Student: The target is a neutrophil gelatinase-associated lipocalin-like protein from Laurasiatheria: MEFQGKWYILGLAGKEIHKEKHSQLKMYTMTYELNEDNSYNVTFVLPWIQRCDHWITTFIPSFQPGQFNLGNIERYPGIQSYTVQVVATDYNQVAMIFFKKAYKNQEFFMVTLYGRTKELTQELKENFISFAKSLGLTDDHIIFPIPNDECIYK

The starting design is a 90-residue minibinder: ETLKEFFKEVDEVLKEYKKVLKKLKKLNPDFKPPKYPEFIKENGKPSYVISYDEDDNEIKEDLSEDEYKKMFKKFKQNLQVEELLLSMFQ

Predicted complex (target, then binder):
């Protein structure tokens, strides 16, 4: 009920993001479906050139509330760990999610802003920017995907 | 600018796109790679573009030189975004 369903990706931030290169990112979705064992099946629906791509993975709950680990990690060569932390959410409008991975003995993180709709208010935008900057990111590391009607399902 | 330099860039970008699609297929065996767009030249000049819709139906577009280059620029910009998305799953 609470976290399940579709989320639009309203914002992304991380040191591998460069506004000048990636500002054309189209808004994509992630759909969370709760399993009986409390894991989530997570479907990413990504706008490709002339095609929608569906990427299905599993988030497995860890001991910490609101924290998950990427399931089937053996499919991703080089990844040593991949954690997902719900930083804040009201469940029915917005969520802020922190992703951290260890890859070849280096740590990387990314922060995303989820919305139940495609609407990005100035308040949400400013809150996300403030959080990203608190993690040491600059404006160049922060992008807001472009709203679109592509790749709604499938 | 010369057309030779332009088509050299087209070839390089399409080669990079093929690499990205191969990496995505390795990471997600259920990934169905799209067919590559073809930027066709005739007599050394831009002619038409062949692309594919979601059902792999061929779309042929006869374009002016400016429209052709604009379509390629858009394709190149999309590739940079797709490389970012790929990096999220490595």
């Amino acid at each position: 009920m609470e976290f399940q369903g579709k989320w639009y990706i309203l914002g992304l931030a991380g040191k591998e993001i460069h506004k000048e290169k990636h500002s054309q990112l189209k808004m994509y979705t992630m759909t969370y479906e709760l399993n009986e064992d409390n894991s989530y099946n997570v479907t990413f629906v990504l706008p490709w050139i002339q095609r929608c791509d569906h990427w299905i993975t599993t988030f497995i709950p860890s001991f910490q509330p609101g924290q998950f680990n990427l399931g089937n990690i053996e499919r991703y060569p080089g990844i040593q760990s991949y954690t997902v932390q719900v930083v804040a959410t009201d469940y029915n409008q917005v969520a802020m999610i922190f992703f951290k991975k260890a890859y070849k003995n280096q740590e990387f993180f990314m922060v995303t802003l989820y919305g139940r709709t495609k609407e990005l208010t100035q308040e949400l935008k400013e809150n996300f920017i403030s959080f990203a900057k608190s993690l040491g990111l600059t404006d160049d590391h922060i992008i807001f995907p472009i709203p679109n009607d592509e790749c709604i399902y499938k | 600018e010369t057309l030779k330099e332009f088509f050299k860039e087209v070839d390089e970008v399409l080669k990079e796109y093929k690499k990205v699609l191969k990496k995505l297929k390795k990471l997600n065996p259920d990934f169905k790679p799209p067919k590559y767009p073809e930027f066709i030249k005739e007599n050394g000049k831009p002619s038409y573009v062949i692309s594919y819709d979601e059902d792999d139906n061929e779309i042929k577009e006869d374009l002016s030189e400016d429209e052709y280059k604009k379509m390629f620029k858009k394709f190149k910009q999309n590739l940079q975004v797709e490389e970012l998305l790929l990096s999220m799953f490595q």

How does it sit?

Tutor: Its first helix and the following loop lie along target Trp48, Arg51, Asp53 and Trp55. Its second helix runs from target Ile49 past Leu25 to Phe44 and Lys101. All structures and binding effects here are computed, not measured, and may be mistaken.

Student: I'll name binder residues first, then their target partners. Leu21, in the first helix, has no steady partner; Phe75, in the second, touches Ile49. Weaker or stronger with Leu21 to Ile and Phe75 to Tyr?

Tutor: Neither, as predicted. Ile21 finds no partner, and Tyr75 still meets target Ile49, so either ring seems to serve. The starting design remains our template, the best so far.

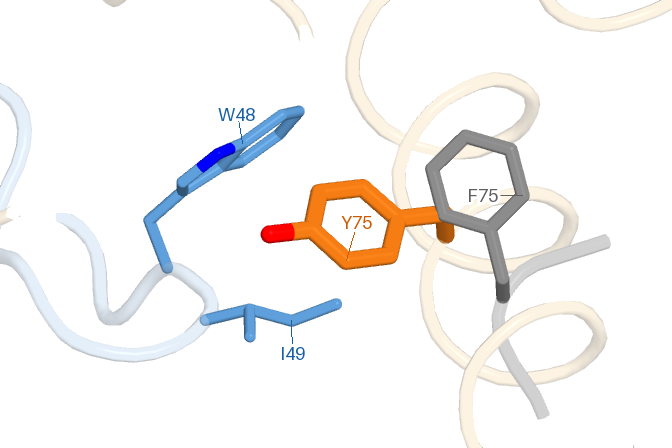
Phe75 to Tyr, old side chain gray and new orange, with target Trp48 and Ile49 in blue. Each close-up shows one of several predicted models, with close polar atoms joined by dashes; only those that persist from model to model count as bonds in the text.

Student: In the loop, Pro34 rests on target Arg51, while Tyr36 has no lasting contact. Is binding better after Pro34 to Gln and Tyr36 to Met?

Tutor: Far better in the prediction, and both enter the template. Gln34 hydrogen-bonds with target Trp48, Arg51 and Asp53, while Met36 has no steady partner. Those bonds may help, but neither edit is tested alone.

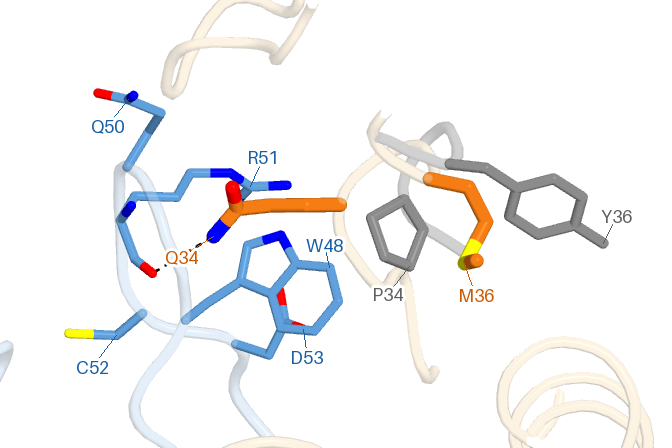
Pro34 to Gln and Tyr36 to Met near target Trp48, Arg51 and Asp53, with the old binder overlaid on the new pose.

Student: Leu27, in the first helix, leans on target Tyr76. Is Leu27 to Lys harmful or helpful?

Tutor: Very harmful, by prediction. The binder shifts, Lys27 meets target Tyr103, and binder Leu24 and Asn28 leave target Trp55. A charge probably suits this aromatic patch poorly.

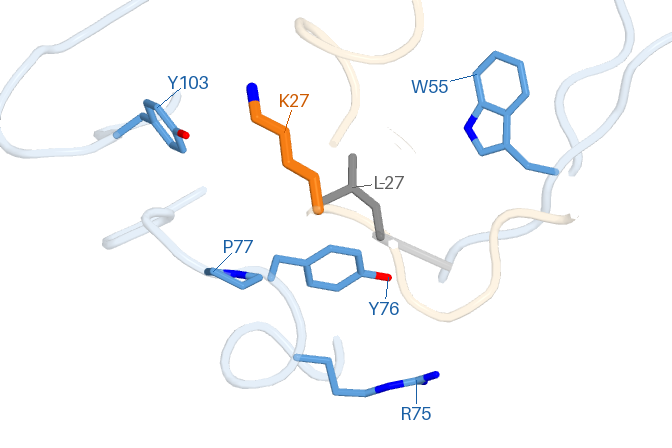
Leu27 to Lys, with target Trp55, Tyr76 and Tyr103.

Student: In the second helix, Gln77 hydrogen-bonds to target Gln24, and Val81 nestles among Leu25, Tyr28 and Leu46. What happens if I change both to Tyr?

Tutor: Predicted binding decreases. Tyr81 adds a bond to target Lys26's backbone, but Tyr77 touches Gln24 without bonding. Two large rings may crowd this face.

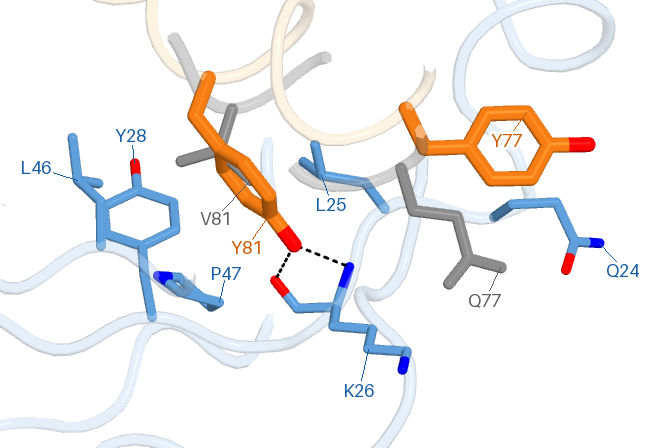
Gln77 to Tyr and Val81 to Tyr, with target Gln24, Leu25 and Lys26.

Student: First-helix Leu24 touches target Trp55; second-helix Asn78 bonds to Lys26 and touches Trp48. Are Leu24 to Trp and Asn78 to Val bad news?

Tutor: Yes, very bad for modelled binding. Both keep their tryptophan contacts, but valine cannot supply the hydrogen bond. That loss or the bulk at 24 could be responsible.

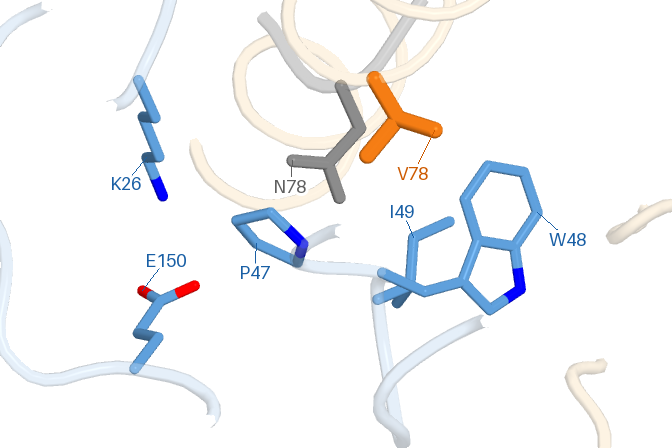
Asn78 to Val, with target Lys26 and Trp48.

Student: Phe89 ends the second helix against target Phe44, Trp55, Leu70 and Tyr76. Weaker or stronger with Phe89 to Leu and Leu24 to Ile?

Tutor: Much weaker, as computed. The binder moves, and Leu89 keeps only target Phe44 and Trp55. Isoleucine's branching near the backbone may disturb the fit, but the effects aren't separated.

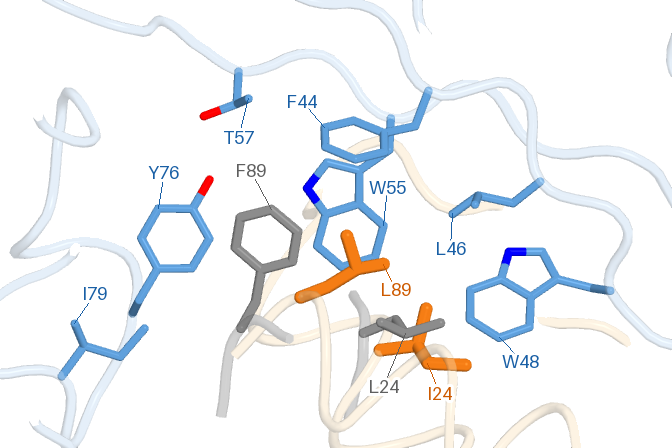
Phe89 to Leu and Leu24 to Ile, with target Phe44, Trp48 and Trp55.

Student: First-helix Tyr17 touches target Trp48; second-helix Leu84 touches Leu12, Leu25 and Tyr28. Is binding better after Tyr17 to Met and Leu84 to Ile?

Tutor: Better, yes, in the prediction, and both carry forward. Met17 stays on target Trp48, now joined by binder Met36, and Ile84 meets target His22 and Leu25. Flexible methionine may ease packing around the tryptophan.

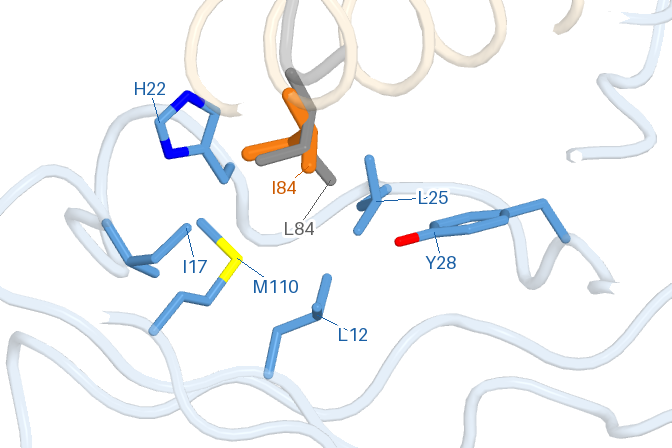
Leu84 to Ile, with target Leu12, His22, Leu25 and Tyr28.

Student: Gln34 now bonds with target Arg51, Cys52 and Asp53. Is returning Gln34 to Pro harmful or helpful?

Tutor: Helpful, the predictions say, so the template takes it. Proline gives up those bonds but keeps the packing, while binder Lys35 and Pro37 engage target Trp48. A stiffer loop may explain it, and the earlier gain may owe more to Met36 than it seemed.

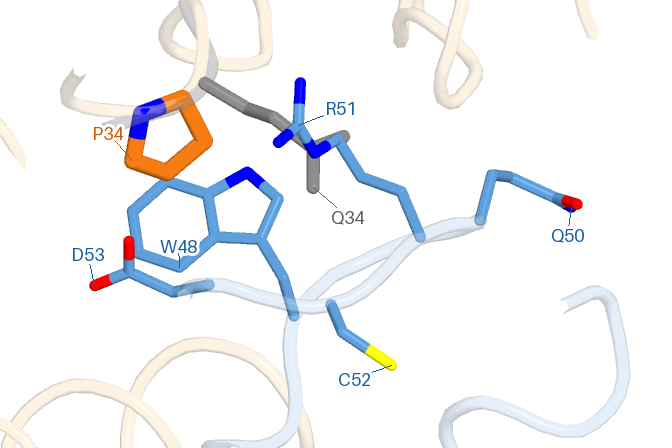
Gln34 to Pro, with target Trp48, Arg51 and Asp53.

Student: The loop's Phe31 lies across target Asp53, His54 and Trp55, and Phe89 still occupies its aromatic pocket. What happens with Phe31 to Tyr and Phe89 to Leu?

Tutor: Expected binding increases, and both join the template. Tyr31 adds a hydrogen bond to target Asp53, a plausible benefit, while Leu89 touches just Trp55 and Tyr76. The same leucine accompanied a loss earlier, so its companion edit or surroundings seem to matter.

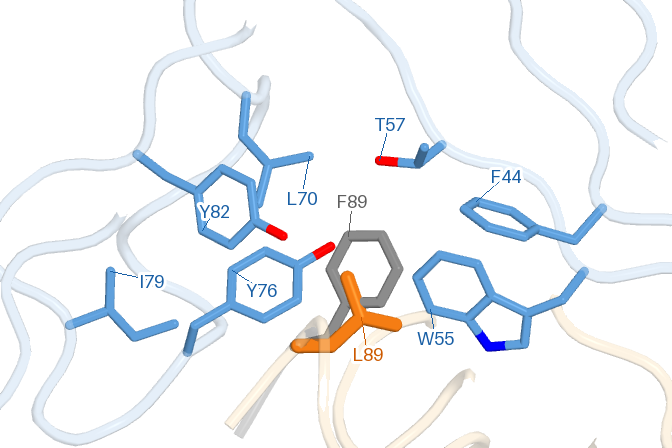
Phe89 to Leu, with target Phe44, Trp55 and Tyr76.

Student: Pro34 touches target Trp48, Arg51 and Asp53; Leu89 touches Trp55 and Tyr76. May I ask whether Pro34 to Phe with Leu89 to Met is bad news?

Tutor: Yes, predicted binding falls. Met89 reaches more of the pocket, but binder residues 35 to 37 let go of target Trp48, suggesting the loop's shape depends on proline.

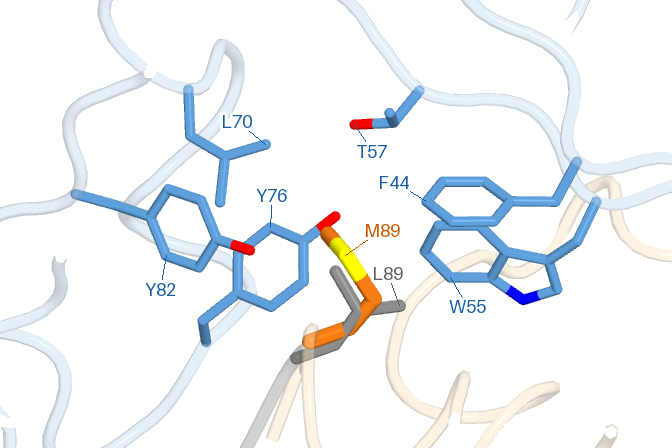
Leu89 to Met, with target Phe44, Trp55, Leu70 and Tyr76.

Student: Second-helix Ser87 bonds through its backbone to target Lys101. Weaker or stronger with Ser87 to Ala?

Tutor: Neither, as modelled. Alanine keeps that bond, which needs no hydroxyl. The template retains serine.

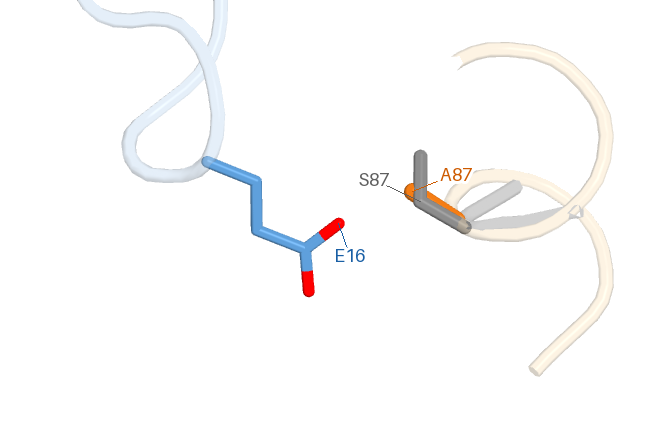
Ser87 to Ala, with target Glu16.

Student: The binder's own Asp53, on a strand, only grazes target Gln50 and Arg51; Leu89 still meets Trp55 and Tyr76. Is binding better after Asp53 to Tyr and Leu89 to Phe?

Tutor: No, it's predicted to be far worse. Tyr53 makes little contact, and Phe89 regains its broad packing, but binder Leu24 loses its backbone bond to target Trp55. The contacts don't readily explain so large a drop.

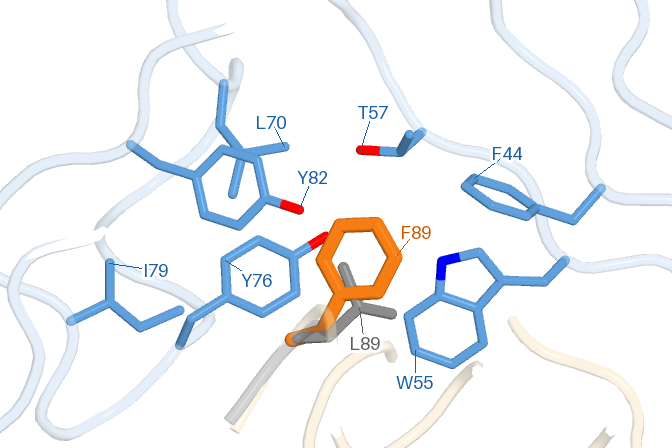
Leu89 to Phe, with target Phe44, Trp55 and Tyr76.

Student: Back to Pro34, against target Trp48, Arg51 and Asp53. Is Pro34 to Tyr alone harmful or helpful?

Tutor: Very harmful, according to the prediction. Tyr34 loses target Asp53, and binder Leu24 and Asn28 lose hydrogen bonds. As with phenylalanine, a bulky ring probably unsettles the loop.

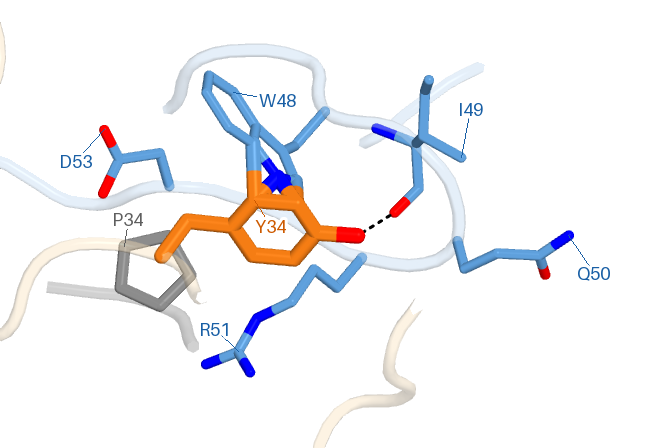
Pro34 to Tyr, with target Trp48, Arg51 and Asp53.

Student: The loop's Asn28 bonds to target Ile56's backbone, Tyr31 bonds to target Asp53, and both touch Trp55. What happens with Asn28 to Trp and Tyr31 to Arg?

Tutor: Computed binding decreases sharply. Arg31 forms a salt bridge with target Asp53, and Trp28 covers Trp55, Thr57 and Tyr76. But the Ile56 bond goes and binder Leu24 leaves Trp55, which probably outweighs those gains.

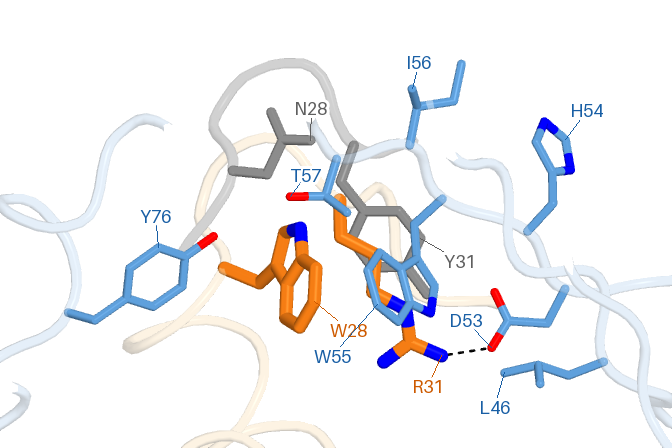
Asn28 to Trp and Tyr31 to Arg, with target Asp53, Trp55 and Ile56.

Student: In the second helix, Leu85 touches target Phe44, Leu46 and Trp55; Met88 touches Phe99 and Met110 and bonds to Tyr82. Are Leu85 to Lys and Met88 to Leu bad news?

Tutor: Yes, very bad for predicted binding. Lys85 pairs with target Asp53 but abandons Phe44 and Leu46, and Leu88 keeps only Met110. A salt bridge seems poor compensation for that hydrophobic packing.

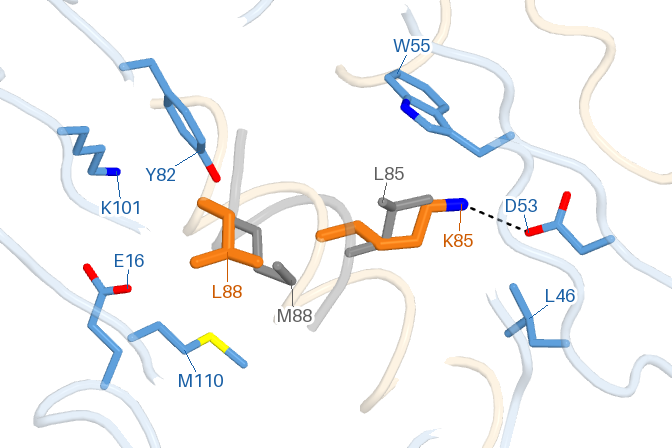
Leu85 to Lys and Met88 to Leu, with target Leu46, Asp53 and Met110.

Student: Second-helix Lys74 touches target Glu150 and bonds through its backbone to Lys26. Weaker or stronger with Lys74 to Arg?

Tutor: Neither, by prediction, so lysine stays. Arg74 forms a salt bridge with target Glu150 but nears the positive Lys26, and the effects may cancel.

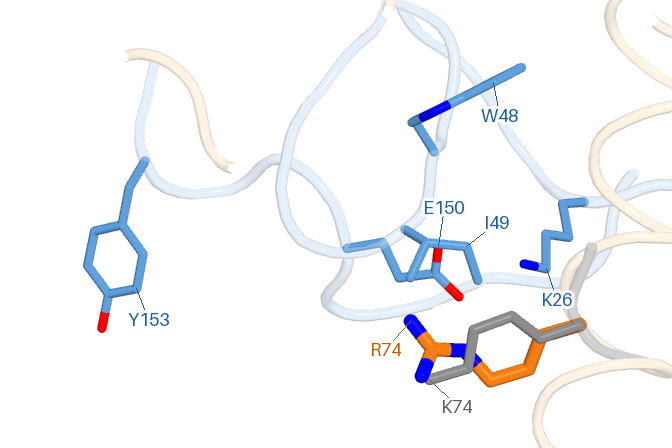
Lys74 to Arg, with target Lys26 and Glu150.

Student: Which mutant comes out best overall?

Tutor: The one carrying Met17, Tyr31, Met36, Ile84 and Leu89, predicted to bind far better than the start: ETLKEFFKEVDEVLKEMKKVLKKLKKLNPDYKPPKMPEFIKENGKPSYVISYDEDDNEIKEDLSEDEYKKMFKKFKQNLQVEEILLSMLQ

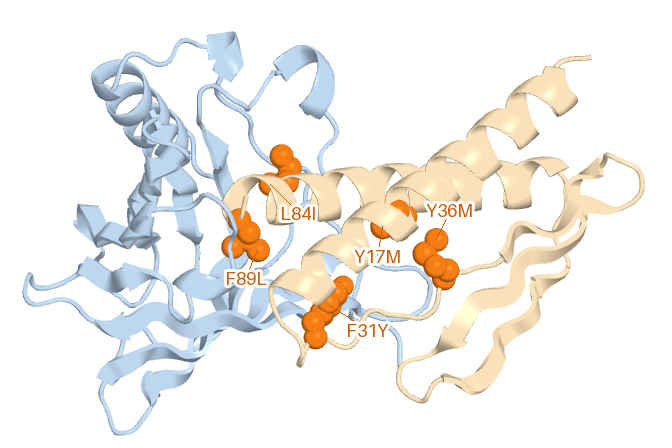
The final complex, target pale blue and binder pale orange, with side chains that differ from the start as orange spheres.

Student: So what does this target want from a binder?

Tutor: The predictions favor close packing around its two tryptophans. Binder Met17, Met36 and Phe75 help enclose target Trp48, with Pro34 apparently shaping the loop. Binder Leu24, Leu85 and Leu89 cover target Trp55, while Leu27, Val81, Ile84 and Met88 extend the hydrophobic surface. Neutral polar side chains at binder 28, 31 and 78 supply hydrogen bonds to target Ile56, Asp53 and Lys26.

They disfavor lysine at 27 and an aromatic ring at 34. Less certainly, since those edits come in pairs, they disfavor charge at 31 or 85 and extra bulk at 24, 28, 77 or 81. A new bond or contact seems worth little when it costs the packing around those tryptophans.